# Reshaping a minibinder against an archaeal ArsR regulator

The surface we are looking at is rich in aromatic side chains: a strand near the start of the chain, and parts of the helices beside it. It belongs to our target, an ArsR family transcriptional regulator from Archaea, and a 93-residue minibinder covers it.

Here is the target: MKEWIWYQYPWTRLEDTTQFIQKMLSDEGKKKKEWSIEEIIEKFKEWYGIDVGKNYYEMAMDLLEKEGFIVKEVHNGKTMYRIKG

And here is the starting binder: HPEAEASSPADAIALADRLLSLVDPKKRARITVKLKEGVYISEREIHRTTDQLADLIRNKLGITDKRNYKVIAMIREDDNGRLMAKFNIFILN

In silico complex, binder last:
């Protein structure tokens, strides 16, 4: 059985995923400032009820770091994302 | 989240209209309208329906900032290459 897939160009999906994550963390980040990628994926699925694929989450976090929304930090060999503000 | 099955792209717009009447625009919401099994859609119709759903959201809920809503089509292909679709509507206010 074939799965449902997004009908979007990859760059549009990346842009939307980035915007979705930024919206989510702008709200959730008022209470929680540090996030692992696993925590981000879990909360994203809770908020939106969809999964975009692991590589899109990682690419979106890289874009948010480049824009200055978050900082990537390494804690005990594990990558964490800290929300600036 | 609300979900409805439509017998055509036009029916999908009508069903979305009714479901959006139940949405609190001040809260996050997700609505899905899926074309019934055996109802196929072209790529051109996917684009048109997506645009029509976006117009419906703007007009009905008064949302002007494109960052506060999204319409995302999802597809599934049958063995003959014919497309089935469902439309996810996200309100992000």
């Amino acid at each position: 059985m074939k799965e449902w897939i997004w009908y979007q160009y990859p760059w549009t999906r990346l842009e939307d995923t980035t915007q979705f994550i930024q919206k989510m963390l702008s709200d959730e980040g008022k209470k929680k400032k540090e996030w692992s990628i696993e925590e981000i994926i879990e909360k994203f699925k809770e908020w939106y009820g969809i999964d975009v694929g692991k590589n899109y989450y990682e690419m979106a976090m890289d874009l948010l770091e480049k824009e200055g929304f978050i900082v990537k930090e390494v804690h005990n060999g594990k990558t964490m994302y800290r929300i600036k503000g | 989240h609300p979900e409805a099955e439509a017998s055509s792209p036009a029916d999908a717009i009508a069903l979305a209209d009714r479901l959006l009447s139940l949405v609190d625009p001040k809260k996050r919401a997700r609505i899905t309208v899926k074309l019934k099994e055996g109802v196929y859609i072209s790529e051109r119709e996917i684009h048109r329906t997506t645009d029509q759903l976006a117009d419906l959201i703007r007009n009905k809920l008064g949302i002007t900032d494109k960052r506060n809503y999204k319409v995302i089509a999802m597809i599934r292909e049958d063995d003959n290459g014919r497309l089935m679709a469902k439309f996810n509507i996200f309100i992000l206010n």

Every structure and effect here is predicted, and none comes from a binding measurement. Each mutant is built on and compared with the best design so far, which we call the template. Substitutions are always in the binder.

## 1. Position 90

We begin with F to Y at position 90, and the mutant scores above the template. Both rings lie against the target's F20 and Y48, but tyrosine adds a hydrogen bond to the Y48 backbone, which probably explains the gain. Y90 joins the template.

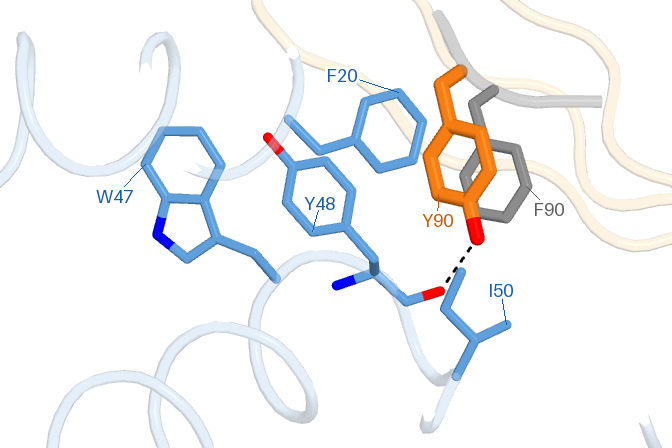
F to Y at position 90, with the old side chain gray, the new one orange, and target residues F20, W47, Y48 and I50 blue. Dashes in these pictures mark polar contacts in a single prediction; a bond that most other predictions lack is treated as absent in the text.

## 2. Positions 43, 76 and 84

Next come E to R at position 43, R to F at position 76 and M to R at position 84. The score is essentially level. R43 touches the target's Y7 without glutamate's hydrogen bond. F76 trades a hydrogen bond to the target's K2 backbone for contact with E3, while R84 leans more closely on its W4. Gains and losses may cancel, and the template stays.

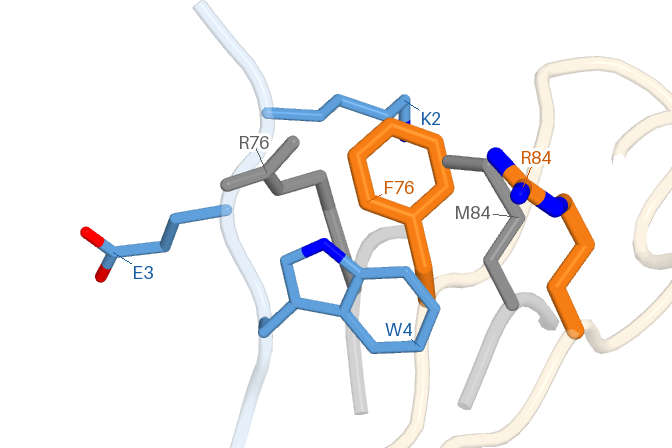
R to F at position 76 and M to R at position 84, beside target K2, E3 and W4.

## 3. Positions 28, 43 and 85

With R to H at position 28, E to R at position 43 and A to G at position 85, the mutant scores alongside the template. Histidine keeps the contact with target W47, and position 85 still only grazes target W4. The hydrogen bond from position 43 to target Y7 disappears again, suggesting it is dispensable. We keep none of these.

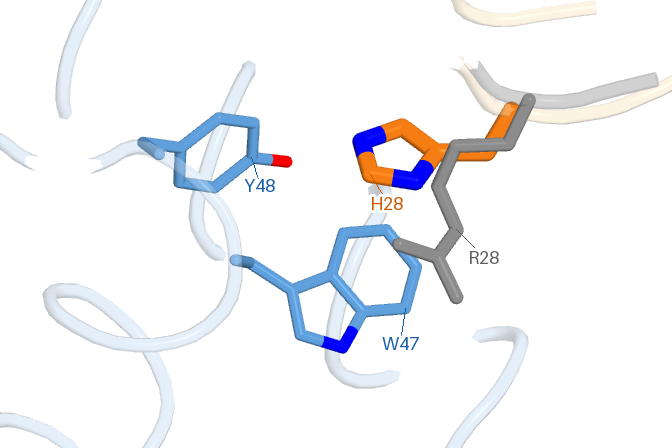
R to H at position 28, near target W47 and Y48.

## 4. Positions 90 and 92

Y to T at position 90 and L to Y at position 92 give a far poorer predicted binder, which we discard. Y90 and L92 both cover target F20 in the template, whereas the mutant cannot be placed with confidence. Losing one ring or crowding in another could be responsible.

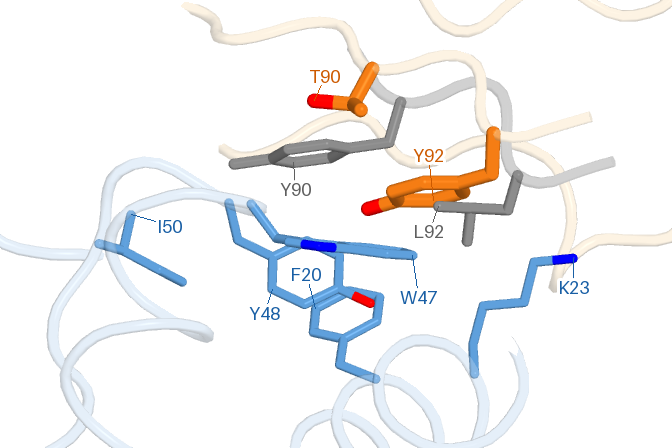
Y to T at position 90 and L to Y at position 92, with target F20, K23 and Y48.

## 5. Positions 76 and 90

The mutant with R to E at position 76 and Y to K at position 90 scores far below the template, again without a reliable placement. Gone are the arginine that meets target K2 and W4 and the ring against F20 and Y48. Removing Y90 is common to this mutant and the previous one, which implicates it without isolating it. The template stands.

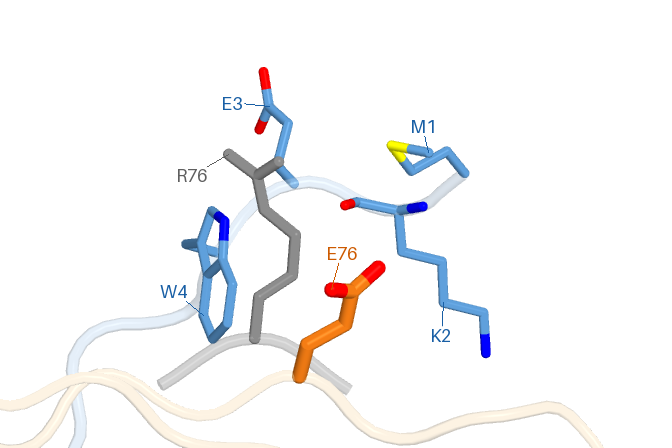
R to E at position 76, beside target M1 through W4.

## 6. Positions 72 and 86

Combining I to V at position 72 with K to E at position 86 is inferior by the score, so neither is kept. V72 still touches target W6 and F20, and E86 still touches W4. Elsewhere, binder R30, K34 and R76 lose interactions with target Y48, W4 and the K2 backbone, respectively. The charge reversal may unsettle its neighbours, but we cannot separate the two effects.

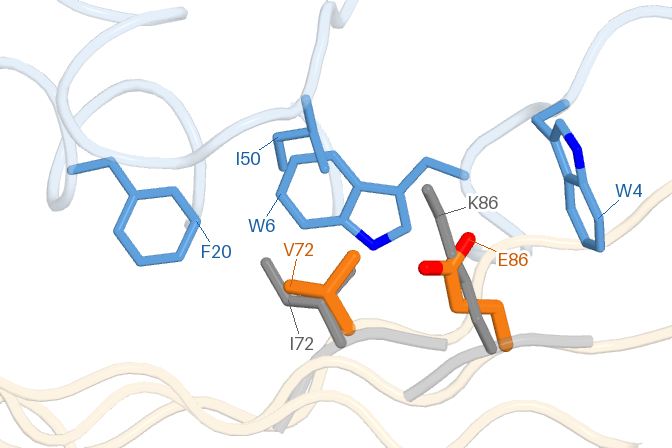
I to V at position 72 and K to E at position 86, with target W4, W6 and F20.

## 7. Position 92

L to I at position 92 scores below the template. Contact with target F20 and K23 survives, but the binder's backbone hydrogen bond to K23 does not. Isoleucine branches closer to the backbone and perhaps constrains this loop. Leucine stays.

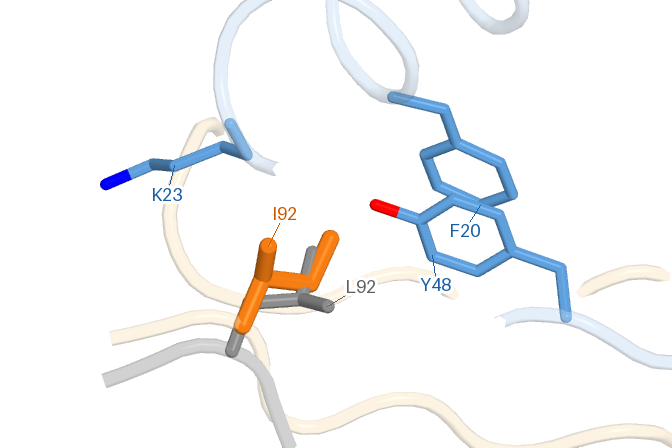
L to I at position 92, near target F20, K23 and Y48.

## 8. Position 86

K to R at position 86 leaves the score about where it was. Both long, positive side chains rest against target W4, and they appear interchangeable here. We retain lysine.

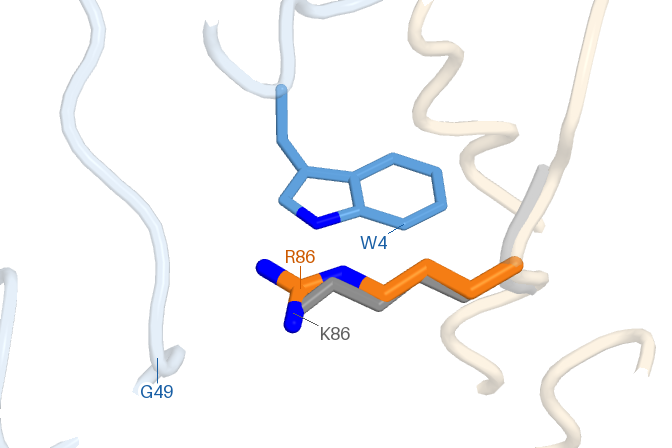
K to R at position 86, with target W4 and G49.

## 9. Position 72

I to E at position 72 yields a much poorer predicted binder, with no dependable bound arrangement. Isoleucine sits against target W6 and F20, where a carboxylate would probably give up water without finding a partner. We drop it.

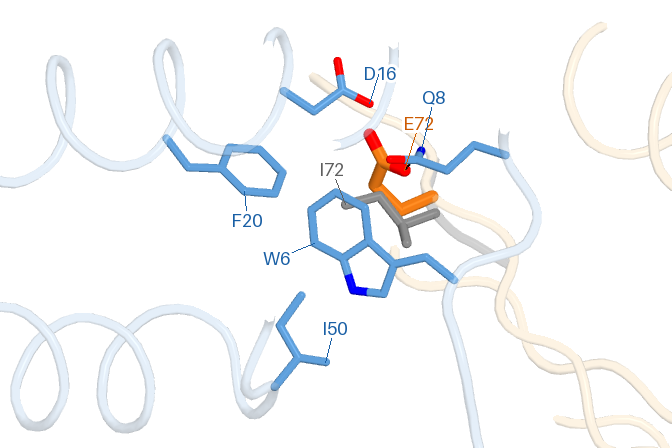
I to E at position 72, among target W6, F20 and I50.

## 10. Positions 47 and 72

Now take H to Y at position 47 with I to V at position 72: this mutant is superior by the score. Binder Y47 lies against target Y7 without histidine's hydrogen bond, and V72 keeps touching target W6 and F20. The larger ring may help, since V72 also appears in the lower-scoring sixth mutant, but neither substitution is tested alone. Both enter the template.

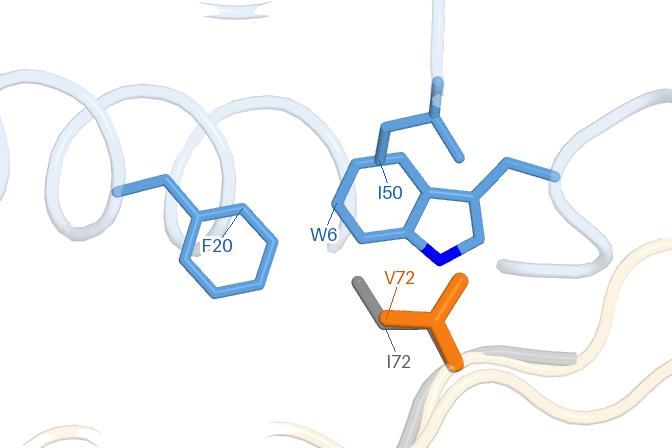
I to V at position 72, with target W6, F20 and I50.

## 11. Position 86

K to Y at position 86 makes a better predicted binder, and we carry it forward. The partner is still target W4. A flat aromatic ring plausibly fits tryptophan better than flexible lysine, arginine or glutamate does.

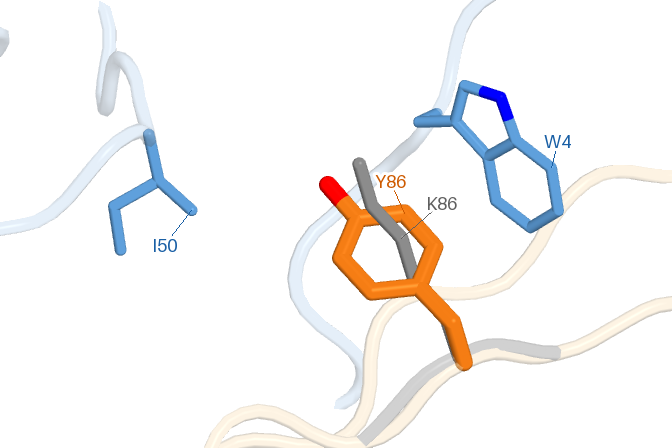
K to Y at position 86, beside target W4 and I50.

## 12. Position 70

With K to R at position 70, the mutant scores below the template. Arginine preserves the salt bridge to target D16 and contact with F20, and hydrogen-bonds to Q19, but loses lysine's close fit against D16. Its broader tip may suit the space less well. Lysine remains.

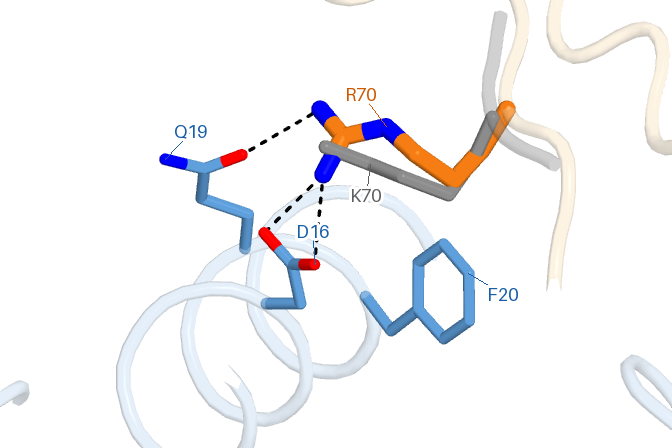
K to R at position 70, with target D16, Q19 and F20.

## 13. Position 75

I to V at position 75 scores above the template and is adopted. Both residues pair their backbone with target I5 and touch Y7, so local contacts do not explain the gain. Farther away, binder N68 gains a hydrogen bond to target K23, perhaps through a small shift in seating.

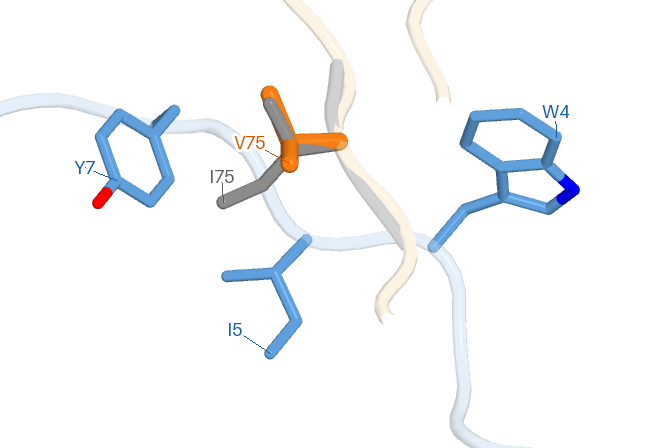
I to V at position 75, near target W4, I5 and Y7.

## 14. Positions 30, 54 and 76

R to K at position 30, A to K at position 54 and R to I at position 76 together give a better predicted binder. K30 keeps the hydrogen bond to the target's Y48 backbone but loses the close packing there. Position 54 makes no lasting target contact either way. I76 lies along target K2, E3 and W4, no longer reaching M1.

Elsewhere, binder V72 gains contact with target I50, L92 regains its backbone hydrogen bond to K23, and E77 leaves K2. We cannot credit any one substitution, and all three enter the template.

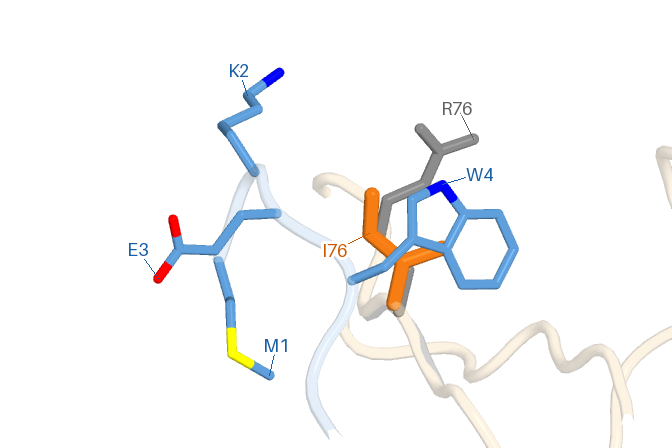
R to I at position 76, beside target M1 through W4.

## 15. Position 67

R to Q at position 67 makes no real difference to the score. Either side chain touches target Q19, so charge seems unimportant at this loop position. Arginine stays.

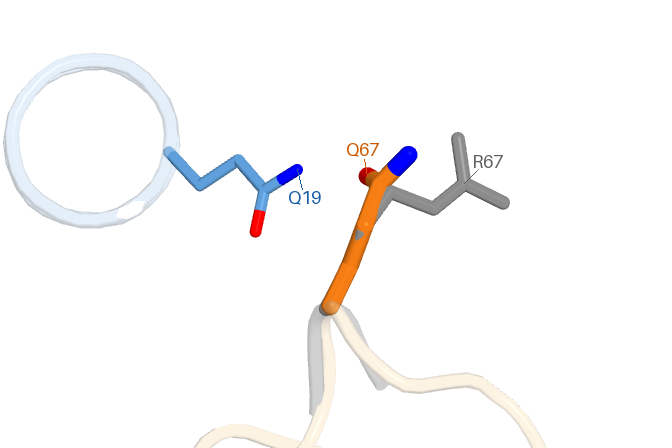
R to Q at position 67, next to target Q19.

## 16. Position 77

For E to M at position 77, the score is again comparable. Glutamate rests against target M1, while methionine only brushes K2, suggesting that this edge contributes little. The template is unchanged.

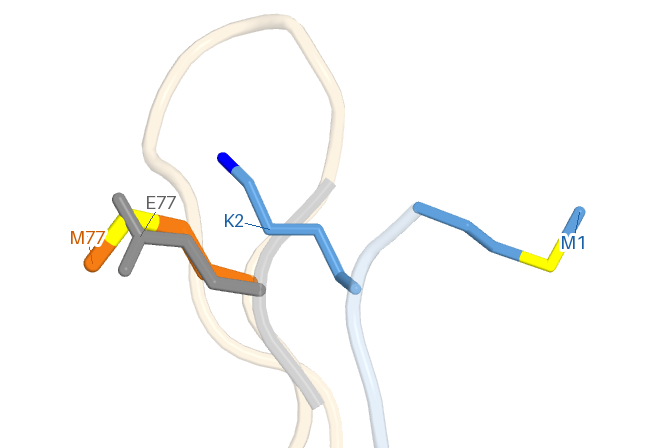
E to M at position 77, with target M1 and K2.

## 17. Positions 43 and 76

E to N at position 43 with I to T at position 76 scores on a par with the template. N43 preserves the contact and hydrogen bond with target Y7. T76 touches target M1 and W4 and hydrogen-bonds to the K2 and E3 backbone, while binder E77 and D79 add bonds to the backbone of target K2 and M1. These bonds may merely replace ones to water. We keep neither substitution.

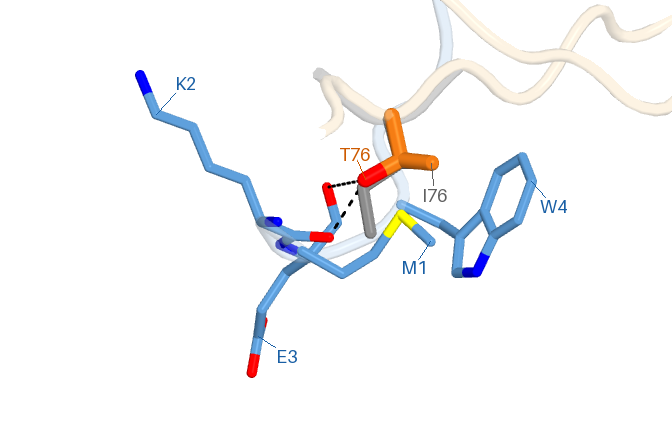
E to N's companion substitution, I to T at position 76, beside target M1 through W4.

## What this target wants

The best design is the fourteenth mutant, a far better predicted binder than the start, with a confidently modelled interface. Its new residues are K30, Y47, K54, V72, V75, I76, Y86 and Y90.

Its sequence is: HPEAEASSPADAIALADRLLSLVDPKKRAKITVKLKEGVYISEREIYRTTDQLKDLIRNKLGITDKRNYKVVAMVIEDDNGRLMAYFNIYILN

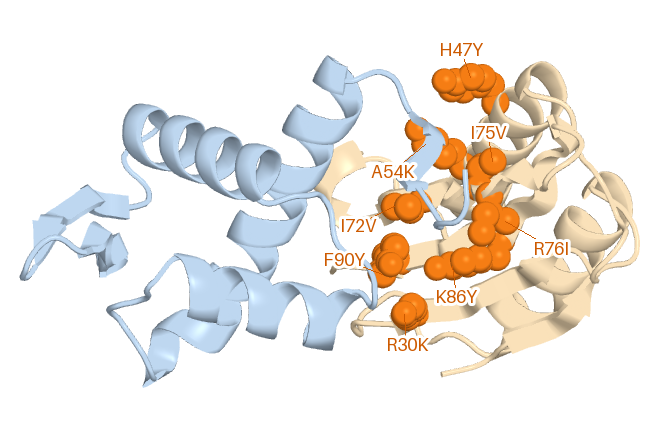
The final complex, with the target pale blue, the binder pale orange, and side chains that differ from the start as orange spheres.

The predicted interface rests on strand pairing, with binder A73 and V75 bonded to the backbone of target Y7 and I5. Beside them, binder V72 and M74 supply nonpolar side chains against target W6 and its neighbours.

The predictions favor tyrosine at position 90, where it meets target F20 and Y48 and reaches the Y48 backbone, and at position 86, against target W4. Tyrosine at position 47, by target Y7, may help too. They prefer lysine to arginine at position 70, facing target D16, valine to isoleucine at position 75, and leucine to isoleucine at position 92. Positions 43, 67 and 77 appear tolerant.

Above all, the predictions argue against glutamate at position 72 and, less conclusively, against removing the ring at position 90. Extra hydrogen bonds to the target's first few residues bring no evident predicted gain.